The target is an Rrf2 family transcriptional regulator from Chloroflexota, or possibly one domain of it: MKLTMKGDYGLRAMLDMAAYYGQGPVESADIASRQYIPEHYLDQILMALRKEGLVKSVRGPKGGHMLARPPSQITMAEVVRALEGYVPPMKCLPSPGVCELSPGCALREVWQKIDEMTWQILLSTTIEELAQRHRTGAAAETMYYI

The starting design is a 77-residue minibinder: QKYFGVSLEELMGMSPEEAKELGKKKALEMVKKDPKKAAEEALEEVEAFMEDPDLSWDVKDALANQVFETLKEVDNQ

In silico complex, binder last:
Amino acid sequence: MKLTMKGDYGLRAMLDMAAYYGQGPVESADIASRQYIPEHYLDQILMALRKEGLVKSVRGPKGGHMLARPPSQITMAEVVRALEGYVPPMKCLPSPGVCELSPGCALREVWQKIDEMTWQILLSTTIEELAQRHRTGAAAETMYYI
Amino acid sequence: QKYFGVSLEELMGMSPEEAKELGKKKALEMVKKDPKKAAEEALEEVEAFMEDPDLSWDVKDALANQVFETLKEVDNQ
């Protein structure tokens, strides 16, 4: 699976809104500035996320965008699906009998396994978990004990 | 490779200001050619050039924002 810039920007936007979850809506201009996304392209991305029920918008002078559900209830898979149109690979698995009978099946089986593992990670990773990892960072683990 | 009918090599040589001028010009051309499809076609072009690793962020930012700003202005008139 290849993640496009649309998917990358969408995940950045979701992380940004997760950081403010419970503190009211955030403006697209602020998300764009913090996350280095062209603002009007971000508006298109937010529209797609809203269509899929991942983001909601609030009108008015204190309006903006916010996550439609708690970050703990939103998976990376949902975001990627909303923006890339990707379907989980369960339906993409080949017939076992065909794979076992062909030398090319062994190579295809490896690639399909990698693709399946990618989706299993996406399906099991919440926006909250990703935001928590981003804030603490695997590379920043030394910062907290010194 | 081309975006908005302009070669990648030409786009790579543009300043952000030149990219804004191109974005305005091409958005107006799209509206004139087919006003009902202009927004969809512009989004397709933007999504395509956002993927190109050879274009700088500054050019991508300027071009994308100007295209959508121009489409908004025409729609509001």

The site comprises target residues M5, K6, Y9, E39, H40, Y41 and Q44 in helices, and T4, Y36, I37 and P38 in loops. The binder meets it with helices 3 and 4. All structures here are computed, and the effect of each substitution is inferred from the predicted interface rather than measured. Each trial changes the binder and is compared with the reference, the best design up to that point.

What does M50W do in helix 3?

Predicted affinity falls sharply. The methionine rests against the target's P38 and Y41, and with tryptophan the binder cannot be placed reliably. A rigid double ring is probably too large for the space the flexible chain fills.

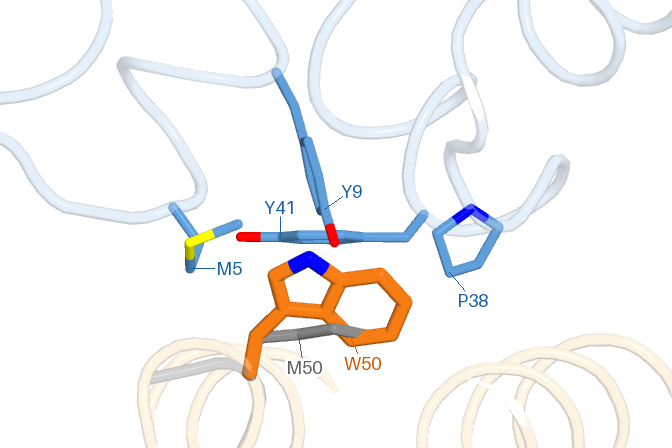
M50W is overlaid on the reference pose, with the old side chain gray, the new one orange, and target residues M5, Y9, P38 and Y41 blue. Dashes in these pictures mark polar contacts in a single prediction; the text goes by what most predictions agree on, which may be fewer bonds.

How does W57D fare in helix 4?

It scores far below the reference. Tryptophan lies against the target's Y36, while the aspartate variant has no dependable pose. A small, charged group likely cannot replace that broad aromatic surface.

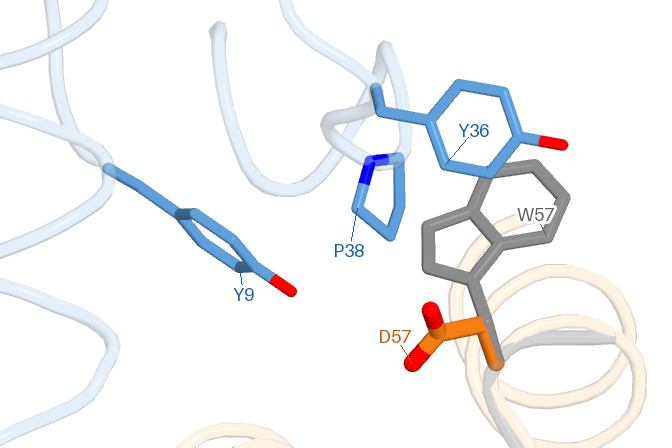
W57D is laid onto the reference pose near target Y9, Y36 and P38.

What happens with E47I/A64L, one substitution in each binding helix?

The pair ranks worse. E47 forms a salt bridge with target K6 and contacts Y41, while A64 only grazes target P38. Isoleucine cannot pair with lysine's charge and leucine may crowd the interface, but the new pose is uncertain and the effects cannot be separated.

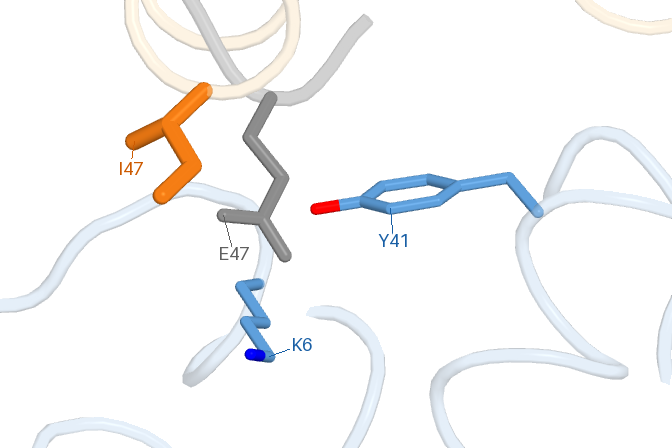
E47I appears on the reference pose with target K6 and Y41.

What is the effect of V46W/W57I?

Predicted affinity decreases. V46 in helix 3 touches target Y41, and W57 meets target Y36. The variant's placement is unclear, so added bulk at 46, the lost ring at 57, or both could be responsible.

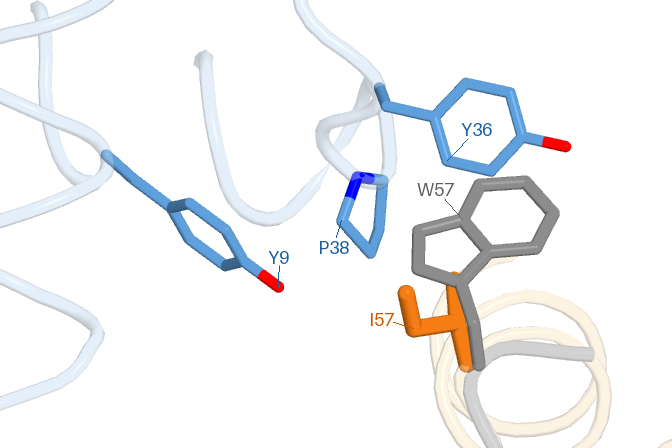
W57I is superimposed on the reference beside target Y9, Y36 and P38.

How does Q1S/E47K compare?

It ranks far worse, with no trustworthy pose. Q1 lies in a loop without lasting target contact, whereas E47 pairs with target K6. Repulsion between lysines is a plausible cause, though the trial does not isolate it.

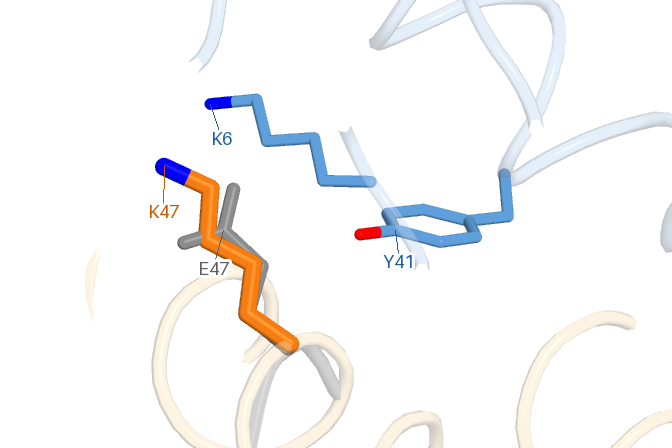
E47K is overlaid on the reference pose by target K6 and Y41.

What comes of A39Q in helix 3?

Predicted affinity rises, and this variant becomes the reference. Alanine makes no consistent contact, but the longer glutamine reaches target Q44 and hydrogen-bonds to it. That added polar link likely explains the gain.

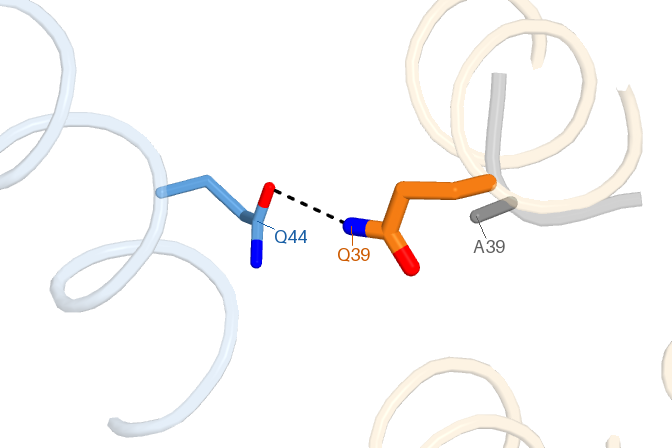
A39Q is shown with target Q44.

Where does E51S/A64Y rank?

Far below the reference. E51 in helix 3 contacts target T4 and M5 and hydrogen-bonds to the M5 backbone, while A64 skims target P38. Serine may be too short or tyrosine too bulky, but no reliable pose emerges to distinguish these explanations.

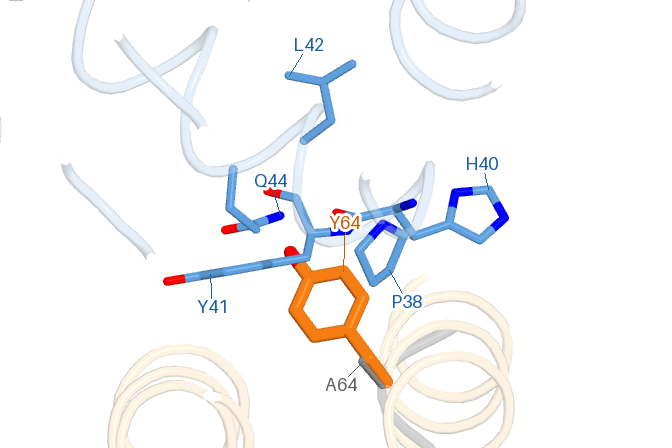
A64Y is laid onto the reference pose among target P38, H40, Y41, L42 and Q44.

And V46K/D61E?

The predicted effect is strongly negative. V46 sits against target Y41, and D61 in helix 4 lies at the edge of contact with target P38. Burying a charge at 46 or lengthening the acid at 61 could each be costly, and the variant's pose is unresolved.

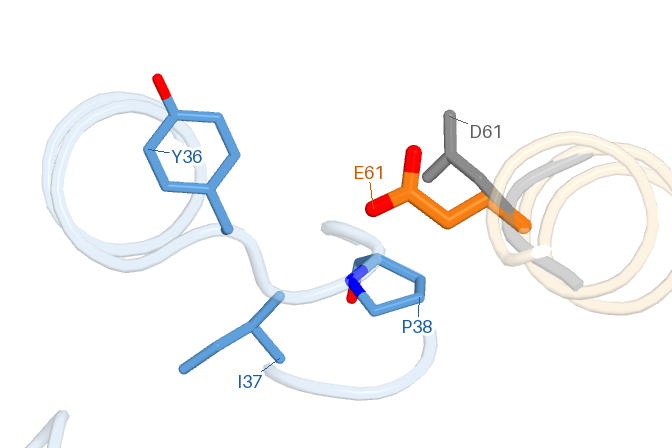
D61E appears on the reference pose beside target Y36, I37 and P38.

What does E47D change?

It scores above the reference and is carried forward with A39Q. Aspartate keeps the salt bridge to target K6 and forms a hydrogen bond with target Y41, which glutamate simply leans against. The shorter chain seems to position its carboxylate to serve both partners.

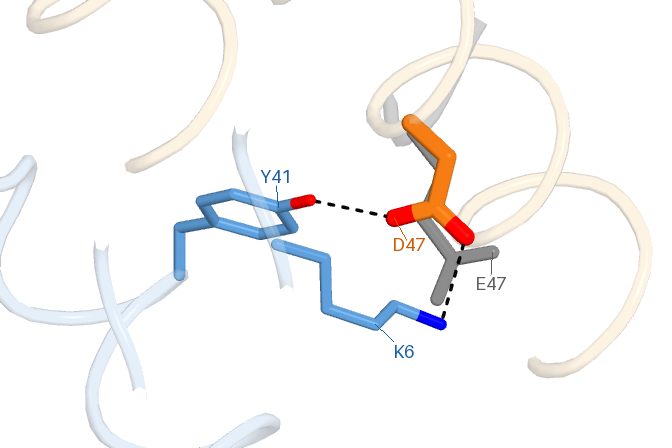
E47D is shown with target K6 and Y41.

How does the design respond to N65Y in helix 4?

Predicted affinity falls steeply. Asparagine touches target P38 and H40 and hydrogen-bonds to the backbone of E39 and H40. Tyrosine leaves the pose in doubt, presumably because its large ring cannot reproduce the compact amide's bonds.

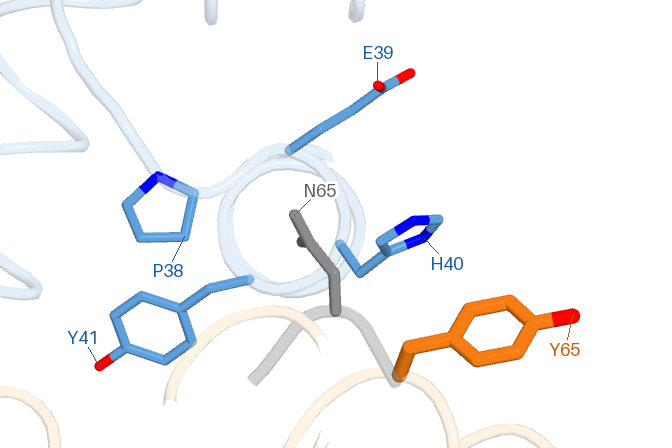
N65Y is drawn with target P38, E39, H40 and Y41.

What about L43W in helix 3?

It scores far below the reference. Leucine contacts target Y41 and Q44. Tryptophan keeps both and adds target K6 and I45, while the binder's M50 gains target Y9. These contacts do not explain the drop, and show that touching more residues need not improve a design.

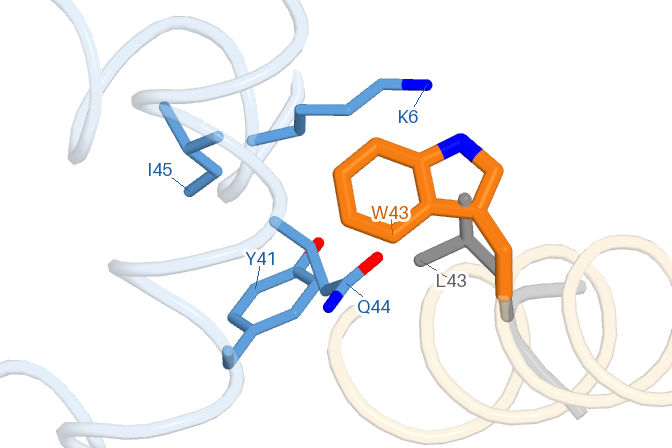
L43W is shown among target K6, Y41, Q44 and I45.

What follows from F49M/D61A?

Predicted affinity increases, and both substitutions join the reference. Position 49 in helix 3 has no persistent target contact either way, and position 61 rests against target P38 before and after. Alanine may suit the nonpolar proline ring better than a charged group does, but the contacts are unchanged and neither substitution can be credited alone.

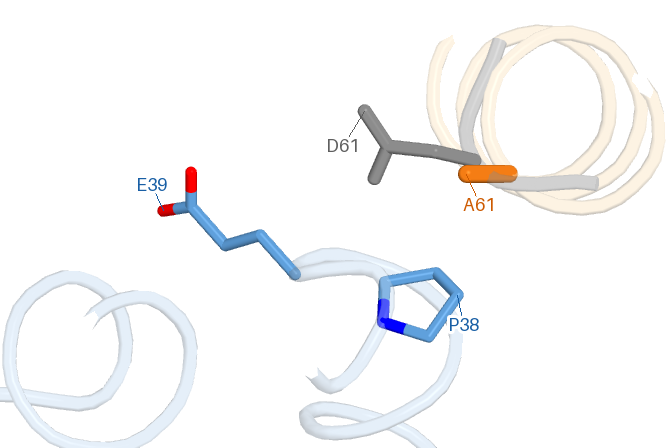
D61A is shown beside target P38 and E39.

How does F68L perform in helix 4?

It ranks worse. Leucine retains phenylalanine's contacts with target H40, Y41 and Q44, and the binder's E69 gains contact with H40, but its Q39 loses the hydrogen bond to Q44. That loss, or a poorer fit without the flat ring, may account for the result.

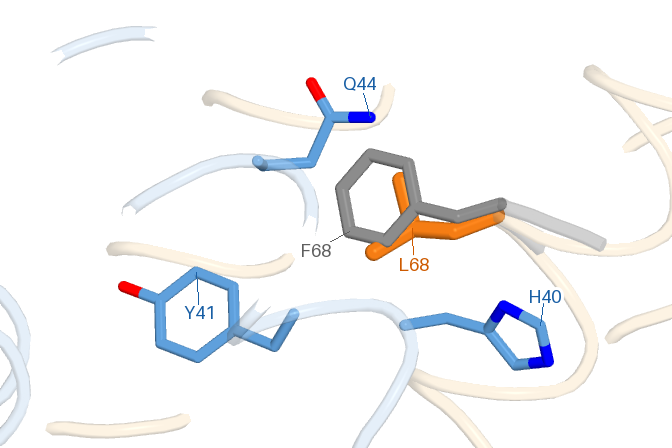
F68L is drawn with target H40, Y41 and Q44.

What does M50V bring?

The predicted effect is negative. Methionine now spans target M5, P38 and Y41, whereas valine reaches only M5 and Y41. Together with M50W, this suggests that the position needs length without great bulk.

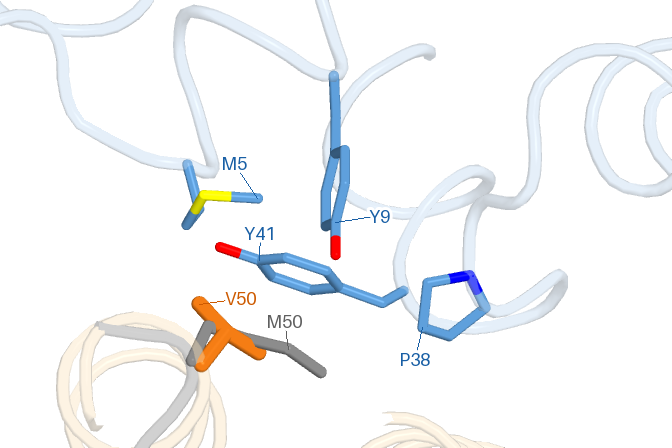
M50V is shown with target M5, Y9, P38 and Y41.

How does N65H turn out?

Predicted affinity decreases greatly. Asparagine's bonds to the backbone of target E39 and H40 give way to an uncertain pose. Histidine can form hydrogen bonds too, but like tyrosine it probably has an unsuitable shape here.

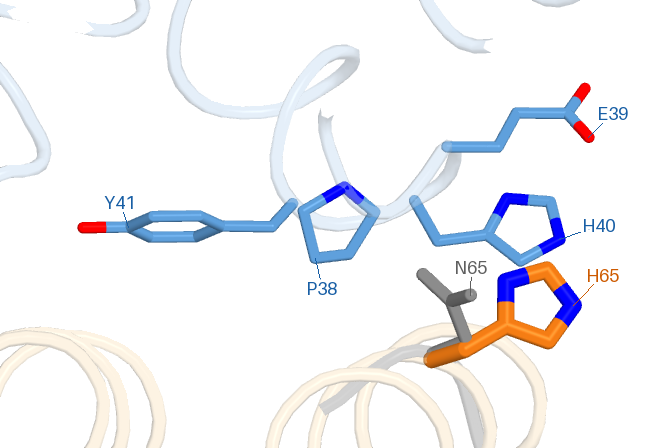
N65H is overlaid on the reference pose near target P38, E39, H40 and Y41.

What does E69P do in helix 4?

It scores about level with the reference and is not kept. Glutamate only brushes target H40, while proline settles against it. Proline's usual cost in a helix might offset the closer contact, or the position may matter little.

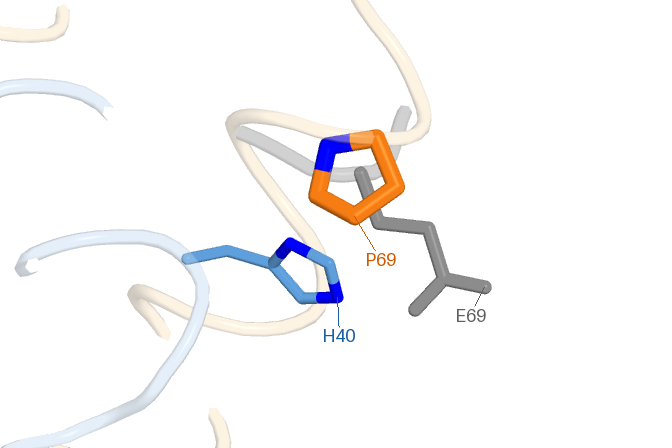
E69P is shown with target H40.

The best design overall carries A39Q/E47D/F49M/D61A, ranks far better than the start and has a confidently predicted interface: QKYFGVSLEELMGMSPEEAKELGKKKALEMVKKDPKKAQEEALEEVDAMMEDPDLSWDVKAALANQVFETLKEVDNQ

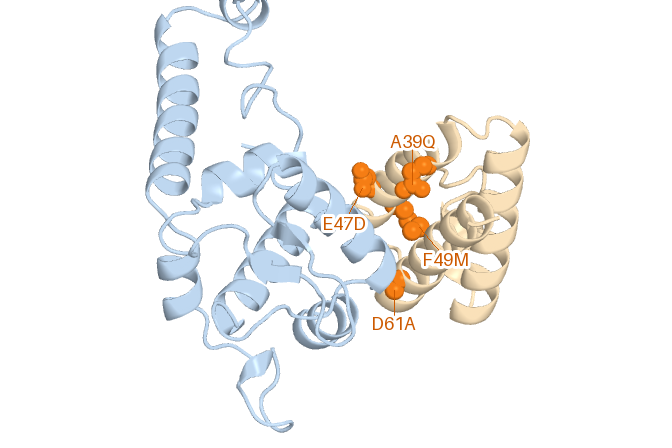
The whole final complex shows the target in pale blue and the binder in pale orange, with side chains that differ from the start as orange spheres.

So what does this target want from a binder?

The predictions favor a fitted, largely nonpolar surface around the target's P38 and Y41. On binder helix 3, V46 meets Y41, the long, flexible M50 spans M5, P38 and Y41, and L43 lies against Q44. On helix 4, the aromatic W57 covers target Y36, I37 and P38 and hydrogen-bonds to the Y36 backbone. The small A61 sits against P38, and the ring of F68 meets H40, Y41 and Q44.

Around this patch, they favor polar side chains of matching reach: glutamine at binder position 39 for target Q44, aspartate at 47 for K6 and Y41, and asparagine at 65 for the E39 and H40 backbone. Glutamate at 51 bonds to the target's M5 backbone, though like positions 46 and 61 it is never varied alone.

They disfavor tryptophan at binder positions 43 and 50, tyrosine or histidine at 65, aspartate at 57, and the smaller valine at 50 or leucine at 68. Removing the negative charge at 47, enlarging 64, or putting bulk or charge at 46 also looks unfavorable, although that evidence comes only from paired substitutions.